# Reading a Minibinder Against a DUF4258 Domain, One Change at a Time

The target is a DUF4258 domain-containing protein from Syntrophomonadaceae, and the binder is a 90-residue minibinder.

Target sequence: MLIKVTKHAIKRYRERLFDYSSTDKEIISKLKHIAQKGRLIAFKPNDLDNCVEMKHQGISIVAVKQQQELVVITCLGQDNYRKWIKSKGMCTFVSQRLRFGN

Starting binder sequence: GSLREIVKRELLEVFEEEAKDDPDALAYYKSNLESYASDLEKMIELYGKYLSPEEIRKIAILFVDLAEINIPDDVSKEERVSFIESVLSQ

The two are predicted to dock like this:
């Protein structure tokens, strides 16, 4: 099965893993590893029946399954980060995104 | 248009930019349109002040980012208003 990685997934990986030192090629390799080794968590609860969430070592991605391909379309980040944002609230999220993402 | 129509229009523009011509990513974001529009419309209504489409776009960008990873089920009115104020103060 061929694994492809979108530019959007690379962007979200950087933002959500705070990885601003890795090259695109290195991030592509990390995202492919998650797709290869990851555990299927769920089908995403949307209108797409081929959209899946996968997790490896606490990092989640969303991918679309097609014929002979798996396309990583986004990265959800680490469990600890997602929990921290939930506990700190929406305003902390805004400050963090605008400081690093802009 | 209604507020809901404006919110949906701005969300679709955000989805187009985030997907960057990837049809699978676009379909993924579009599948959340009604849920995101409902939540965002409610936040804007609670804010209670006029927001231009451009301001709604700025809010939608950060809202889509947050909603994708985790929105708490029980977010207070005050926190929702503060989110909008934080985005607009930039």
């Amino acid at each position: 099965m061929l694994i492809k990685v979108t530019k959007h997934a690379i962007k979200r990986y950087r933002e959500r893993l705070f990885d601003y030192s890795s090259t695109d090629k290195e991030i592509i390799s990390k995202l492919k590893h998650i797709a290869q080794k990851g555990r299927l968590i769920a089908f995403k609860p949307n209108d797409l029946d081929n959209c899946v969430e996968m997790k490896h070592q606490g990092i989640s991605i969303v991918a679309v399954k097609q014929q002979q391909e798996l396309v990583v379309i986004t990265c959800l980040g680490q469990d600890n980060y997602r929990k921290w944002i939930k506990s700190k609230g929406m305003c902390t999220f805004v400050s963090q995104r605008l400081r690093f993402g802009n | 248009g209604s507020l809901r129509e404006i919110v949906k229009r701005e969300l679709l523009e955000v989805f187009e930019e985030e997907a960057k011509d990837d049809p699978d990513a676009l379909a993924y974001y579009k599948s959340n349109l009604e849920s995101y529009a409902s939540d965002l419309e409610k936040m804007i209504e609670l804010y209670g002040k006029y927001l231009s489409p451009e301001e709604i776009r700025k809010i939608a960008i950060l809202f889509v980012d947050l909603a994708e990873i985790n929105i708490p089920d029980d977010v207070s009115k005050e926190e929702r208003v503060s989110f909008i104020e934080s985005v607009l103060s930039q």

Every structure and every verdict in this talk is computed; nobody has measured how tightly any of these designs binds.

## Trial 1: E18→H

We begin on helix 1 of the binder, with a single change, E18→H. It is predicted to weaken binding, so the starting design remains the best design so far.

In that design, E18 lies against the target's H8 and forms salt bridges with the target's K11 and R12. With histidine there, only the backbone hydrogen bond to H8 remains, and both salt bridges are gone. The likely reason is charge: glutamate is negative and suits two positive neighbours, while histidine is neutral or positive and cannot replace it.

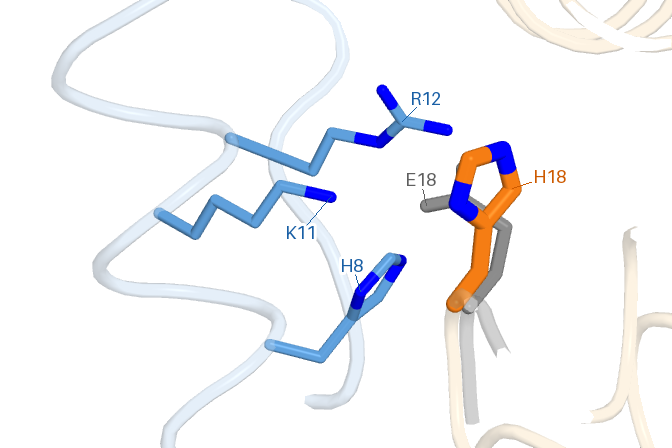
Close-up of E18→H with target residues H8, K11 and R12; the old side chain is gray, the new one orange and the target's residues blue. Only one of the repeated predictions is pictured each time, with dashes for its possible hydrogen bonds; the text goes by what most predictions agree on, which may be fewer bonds.

## Trial 2: D22→Y + Y29→S + F83→Q

Now three changes at once: D22→Y in the loop after helix 1, Y29→S on helix 2, and F83→Q on helix 4. Together they are predicted to be very harmful, and none is carried forward.

Before the changes, D22 sits against the target's T6. Y29 rests on H8 and hydrogen-bonds to it, and F83 covers M90 and V94. The model can't place the new trio reliably, so we have no new contacts to read. Two of the three changes replace an aromatic ring with a small or polar side chain, and losing that contact surface may be part of the problem. The trial cannot say which change matters most.

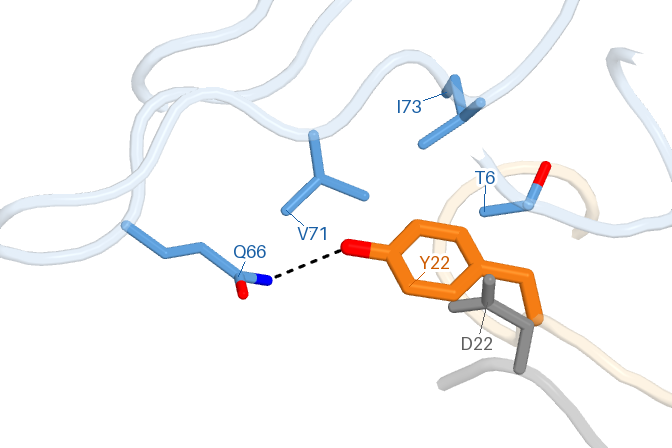
Close-up of D22→Y with target residues T6, Q66, V71 and I73.

## Trial 3: S31→N + L66→D + V87→L

The next set is S31→N on helix 2, L66→D on helix 3 and V87→L on helix 4. This combination is predicted to weaken binding severely, and the best design so far doesn't change.

S31 had a hydrogen bond to the target's N46, L66 sat against M90 and F93, and V87 touched V94. Again there is no dependable placement afterwards. The natural suspect is L66→D, since it puts a negative charge where a greasy side chain had faced greasy neighbours. That remains an inference, because the three changes were never separated.

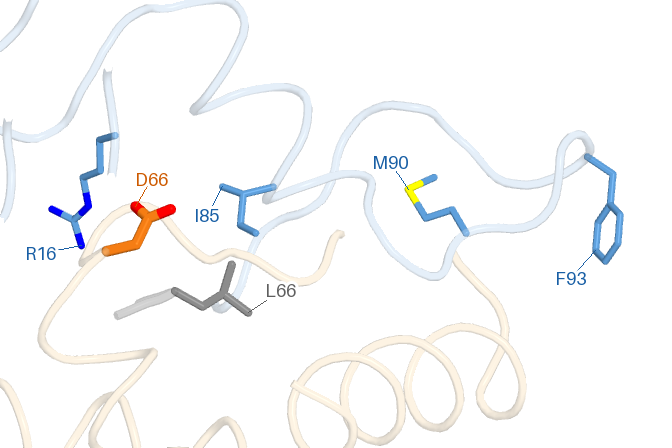
Close-up of L66→D with target residues R16, I85, M90 and F93.

## Trial 4: I69→W + P72→S + F83→A

Here we have I69→W on helix 3, P72→S in the loop that follows, and F83→A on helix 4. The set is predicted to be damaging, though less drastically than the last two, and it is left behind.

This time the model does give us contacts. I69 touched the target's R16, L76 and F93, and W69 keeps all three while adding Y81, R82 and I85. It also gains a hydrogen bond to the backbone of L76. S72, however, only grazes K86, which P72 had sat against, and A83 still meets M90 but no longer reaches V94.

So a larger side chain with more contacts does not rescue the set. The smaller side chain at position 83 may account for some of the loss, but the trial doesn't isolate it.

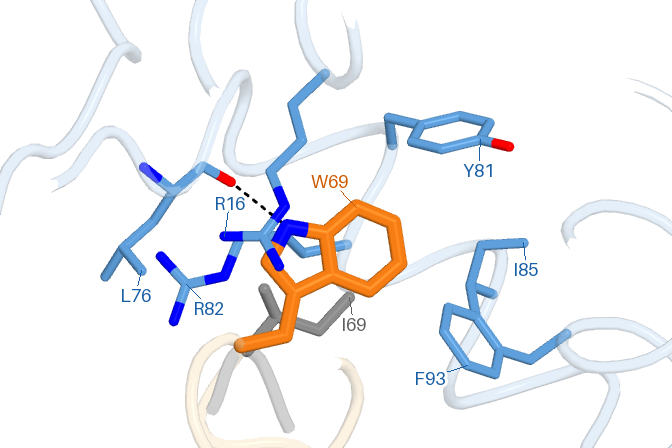
Close-up of I69→W with target residues R16, L76, Y81, R82, I85 and F93.

## Trial 5: S31→D

Back to a single change, S31→D on helix 2. It is predicted to be tolerated, with binding about the same, and the best design so far stays as it was.

S31 hydrogen-bonds to the side chain of the target's N46. D31 gives up that bond, still touches N46, and reaches D47, where it hydrogen-bonds to the backbone. But D47 is itself negative, so the new aspartate sits near a matching charge. A plausible reading is that the gain and the cost roughly cancel.

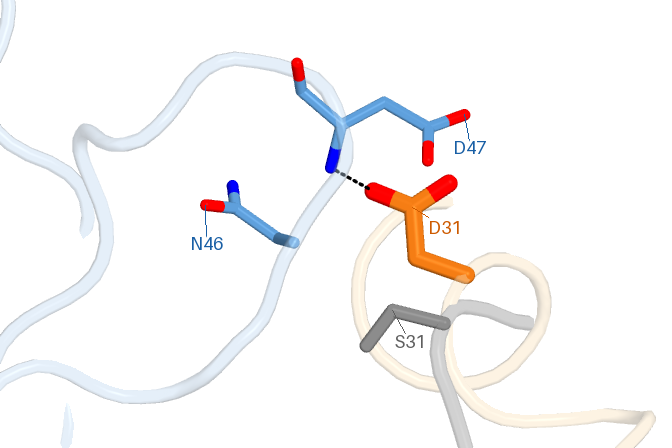
Close-up of S31→D with target residues N46 and D47.

## Trial 6: A25→S + D65→E + E68→Y

Three changes again: A25→S on helix 2, with D65→E and E68→Y on helix 3. As a group they are predicted to be extremely harmful, and they are dropped.

A25 had only a faint contact with the target's I73. The other two positions are busier. D65 forms salt bridges with R12, R16 and R97, and E68 forms them with R12 and R16 while hydrogen-bonding to T74. The variant has no trustworthy placement.

D65→E keeps the negative charge on a longer side chain, whereas E68→Y removes a charge that had faced two arginines. That second loss could well be costly, but the group doesn't prove it.

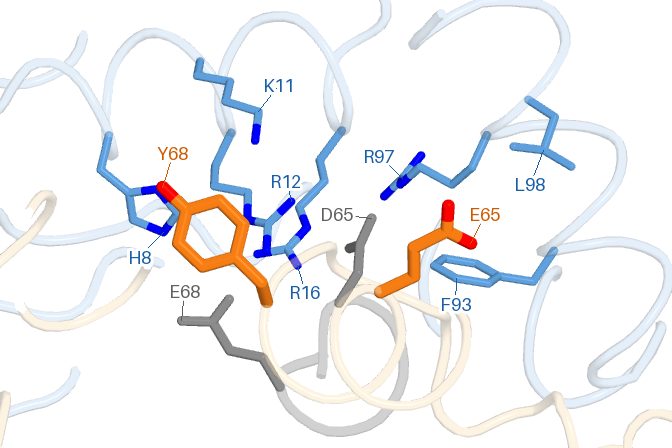
Close-up of D65→E and E68→Y, the variant laid onto the earlier design's pose, with target residues H8, K11, R12, R16, F93, R97 and L98.

## Trial 7: L62→R + D65→T + F83→L

This set has L62→R and D65→T on helix 3, plus F83→L on helix 4. It is predicted to weaken binding by a wide margin, so we return to the best design so far.

L62 had rested against the target's R97, D65 had bridged R12, R16 and R97, and F83 had covered M90 and V94. No reliable new contacts are available.

Charge offers a reasonable explanation: the set adds a positive side chain and removes a negative one in an area rich in target arginines. F83→L is there too, though, so the blame stays shared.

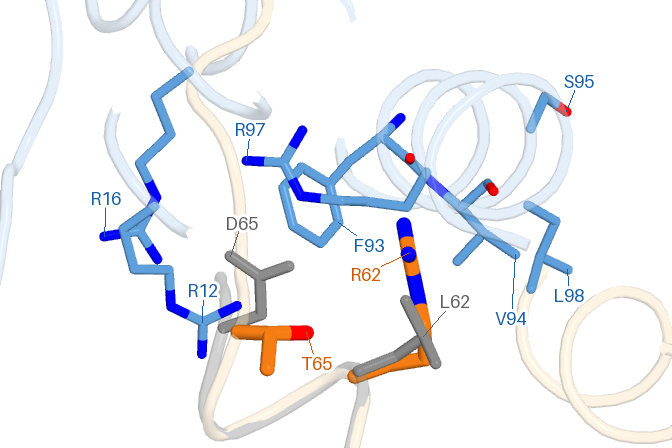
Close-up of L62→R and D65→T, the variant laid onto the earlier design's pose, with target residues R12, R16, F93, V94, S95, R97 and L98.

## Trial 8: D24→S

One change on helix 2: D24→S. It is predicted to be harmless, leaving binding about where it was, and it is not adopted.

D24 had a hydrogen bond to the target's Q66. S24, shorter and uncharged, has only light contact with L48, Q66 and I73. Since losing the bond costs so little in the prediction, D24 probably contributes little in this design.

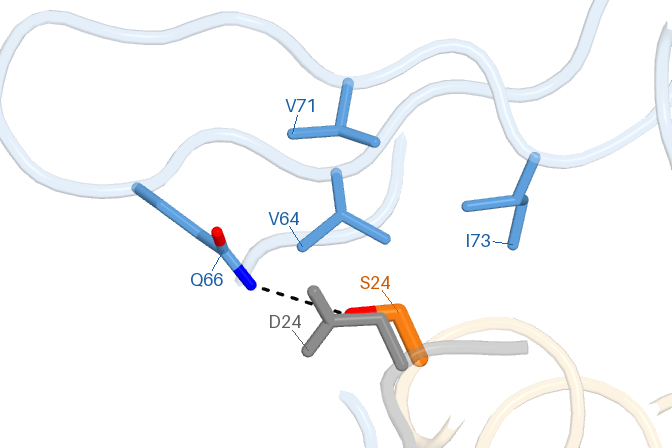
Close-up of D24→S with target residues V64, Q66, V71 and I73.

## Trial 9: A25→G + F83→L + Q90→M

The changes are A25→G on helix 2, F83→L on helix 4 and Q90→M at the binder's end. Together they are predicted to be severely damaging, and the best design so far holds its place.

A25 scarcely met the target's I73, F83 sat against M90 and V94, and Q90 touched L98. The new version cannot be placed with confidence. On paper, F83→L and Q90→M look mild, since both put in greasy side chains. Glycine makes a helix more flexible, which might matter at position 25, but the contacts don't explain the size of this drop.

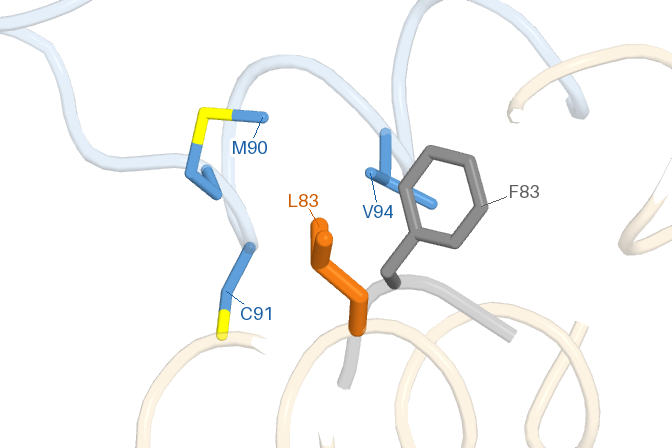
Close-up of F83→L with target residues M90, C91 and V94.

## Trial 10: E68→L

Now position 68 on helix 3 is tested alone, with E68→L. The change is predicted to be highly damaging, and glutamate stays.

E68 forms salt bridges with the target's R12 and R16, hydrogen-bonds to T74, and rests against T74 and L76. Leucine is of similar size but has neither charge nor hydrogen-bonding ability in its side chain. It therefore can't answer the two arginines, which is the likely reason for the loss. The model finds no settled placement for this variant, so the new contacts remain unknown.

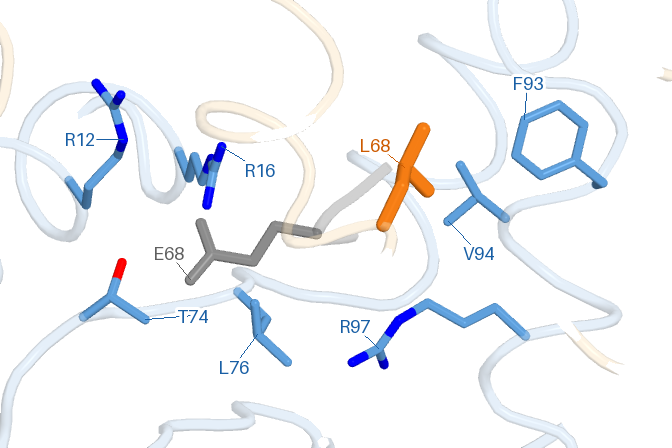
Close-up of E68→L with target residues R12, R16, T74, L76, F93, V94 and R97.

## Trial 11: E68→Q + I69→V + E79→P

We have E68→Q and I69→V on helix 3, and E79→P on helix 4. The trio is predicted to weaken binding heavily, and none of it is kept.

E68 held its salt bridges to R12 and R16. I69 sat against the target's R16, L76 and F93, and E79 met G89 and M90, with a hydrogen bond to M90's backbone. There is no credible new placement.

Glutamine is close to glutamate in shape but lacks its charge. Given what leucine did at position 68, that lost charge is a fair suspect. Valine and proline arrived at the same time, so it is only a suspect.

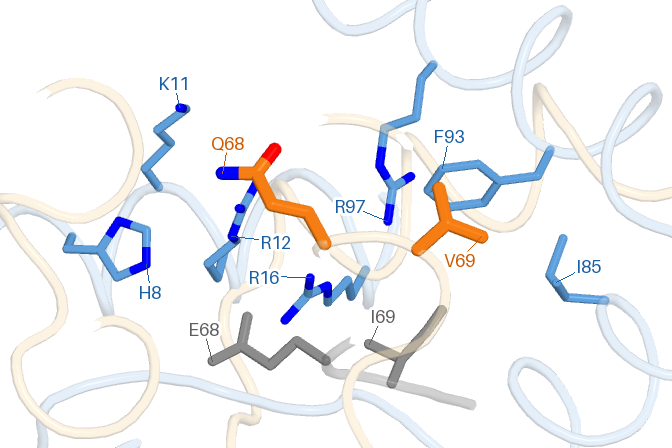
Close-up of E68→Q and I69→V, the variant laid onto the earlier design's pose, with target residues H8, K11, R12, R16, I85, F93 and R97.

## Trial 12: Y29→F

A very small change on helix 2: Y29→F, which removes one hydroxyl group. It is predicted to strengthen binding, and the design carrying F29 becomes the best design so far.

Y29 both rested on the target's H8 and hydrogen-bonded to it. F29 loses the bond and keeps the ring against H8. Elsewhere, E68 now hydrogen-bonds to H8, and L62 reaches V94. One possible reason is that this spot rewards a greasy aromatic ring more than a polar group, which would also fit the poor showing of the set containing Y29→S.

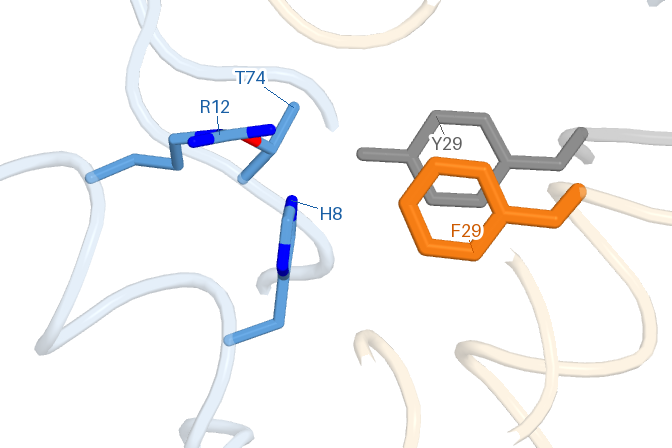
Close-up of Y29→F with target residues H8, R12 and T74.

## Trial 13: S82→A

With F29 in place, we try S82→A on helix 4. It is predicted to be neutral, and the best design so far is unchanged.

S82 only brushes the target's C91, and so does A82. Swapping one small side chain for another at the edge of the contact gives the prediction little to respond to.

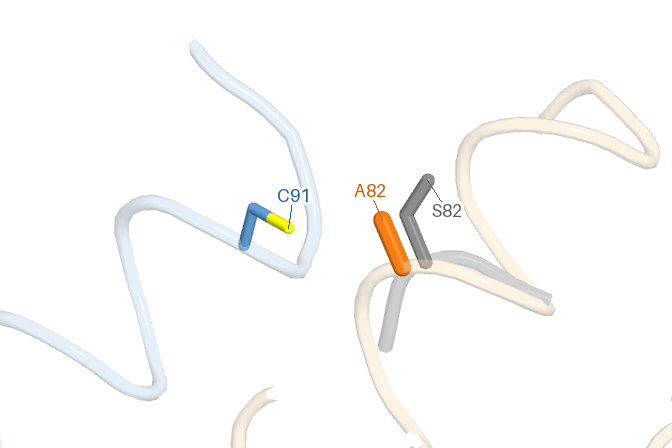
Close-up of S82→A with target residue C91.

## Trial 14: E79→I

Still on helix 4, the change is E79→I. Binding is predicted to stay about the same, so E79 remains.

E79 touched the target's G89 and M90 and hydrogen-bonded to M90's backbone. I79 loses that bond and the contact with G89, but still rests on M90. Isoleucine's greasy contact with methionine may make up for the lost polar one.

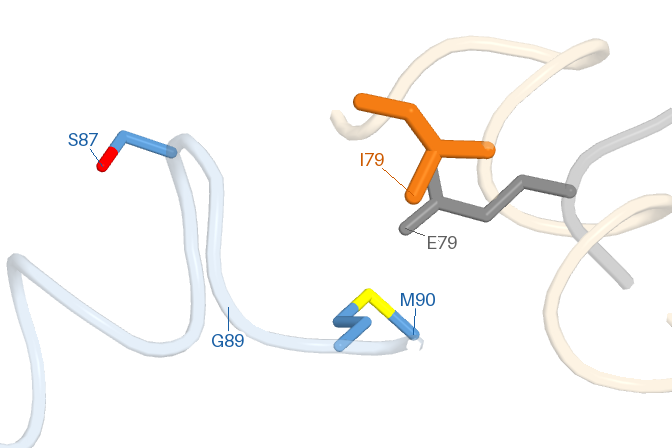
Close-up of E79→I with target residues S87, G89 and M90.

## Trial 15: R80→V

The neighbouring residue is next, with R80→V. This too is predicted to be tolerated, with no real shift in binding, and it isn't carried forward.

R80 had no lasting contact with the target, and V80 makes only a slight one with M90. A side chain that does little at the interface can probably be replaced at little cost.

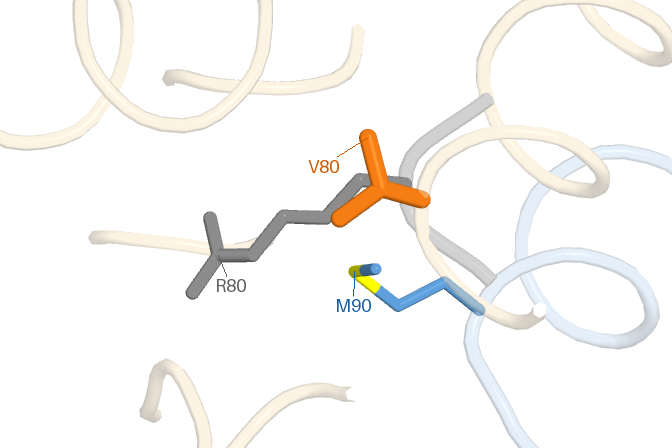
Close-up of R80→V with target residue M90.

## Trial 16: L62→H + P72→F + S82→A

This set joins L62→H on helix 3, P72→F in the following loop, and S82→A on helix 4. It is predicted to be advantageous, and all three changes join F29 in the best design so far.

L62 had touched the target's F93, V94 and R97, while H62 keeps only V94. F72 leaves K86, where P72 had been, and sits against M90. A82 still just brushes C91.

S82→A made no real difference alone, so the gain probably comes from L62→H, P72→F or the combination. The new aromatic contact with M90 is a sensible candidate, but these contacts can't settle it.

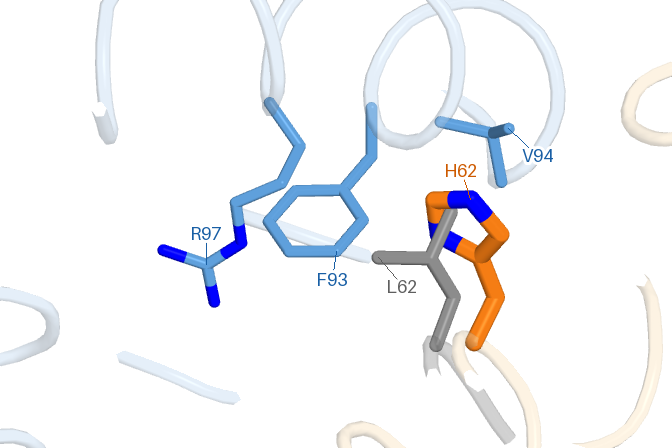
Close-up of L62→H with target residues F93, V94 and R97.

## The overall best design

The overall best is the design from trial 16, which carries Y29→F, L62→H, P72→F and S82→A. It is predicted to bind far more strongly than the starting design.

Final binder sequence: GSLREIVKRELLEVFEEEAKDDPDALAYFKSNLESYASDLEKMIELYGKYLSPEEIRKIAIHFVDLAEINIFDDVSKEERVAFIESVLSQ

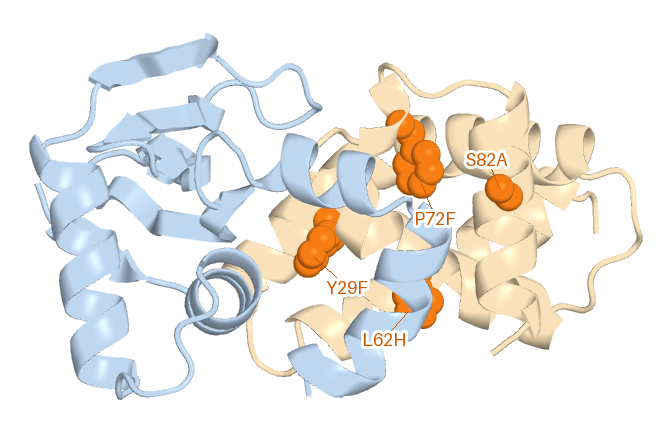
The whole final complex, with the target in pale blue, the binder in pale orange, and the side chains that differ from the start shown as orange spheres.

## What this target wants from a binder

First, the predictions favor negative charge facing the target's positive helix residues. E18 answers K11 and R12, and E68 answers R12 and R16. Each was replaced alone by an uncharged or differently charged residue, and each time binding was predicted to suffer, most of all at 68. D65, which bridges R12, R16 and R97, looks similar, but it was only ever changed in company.

Second, they favor greasy or aromatic side chains over the target's greasy patches. Position 29 does best with phenylalanine against H8. L66 sits among I85, M90 and F93, and F83 covers M90 and V94. Aspartate at 66, and alanine, leucine or glutamine at 83, all appeared in losing sets, so keeping the original residues is the cautious choice rather than a proven rule. The same holds for I69, where neither tryptophan nor valine was tested alone. F72 on M90 and H62 on V94 belong to the winning set, with credit still shared.

Third, some positions leave room. Serine or aspartate at 31, aspartate or serine at 24, glutamate or isoleucine at 79, arginine or valine at 80, and serine or alanine at 82 all come out about even when changed singly. These are reasonable places to adjust other properties of the binder.

What should be avoided? Above all, removing the negative charge at 18 or 68. With less certainty, avoid placing a charge at 66, adding positive charge near R97, or shrinking the ring at 83. And a larger side chain with more contacts, like W69, is no guarantee of a better predicted binder.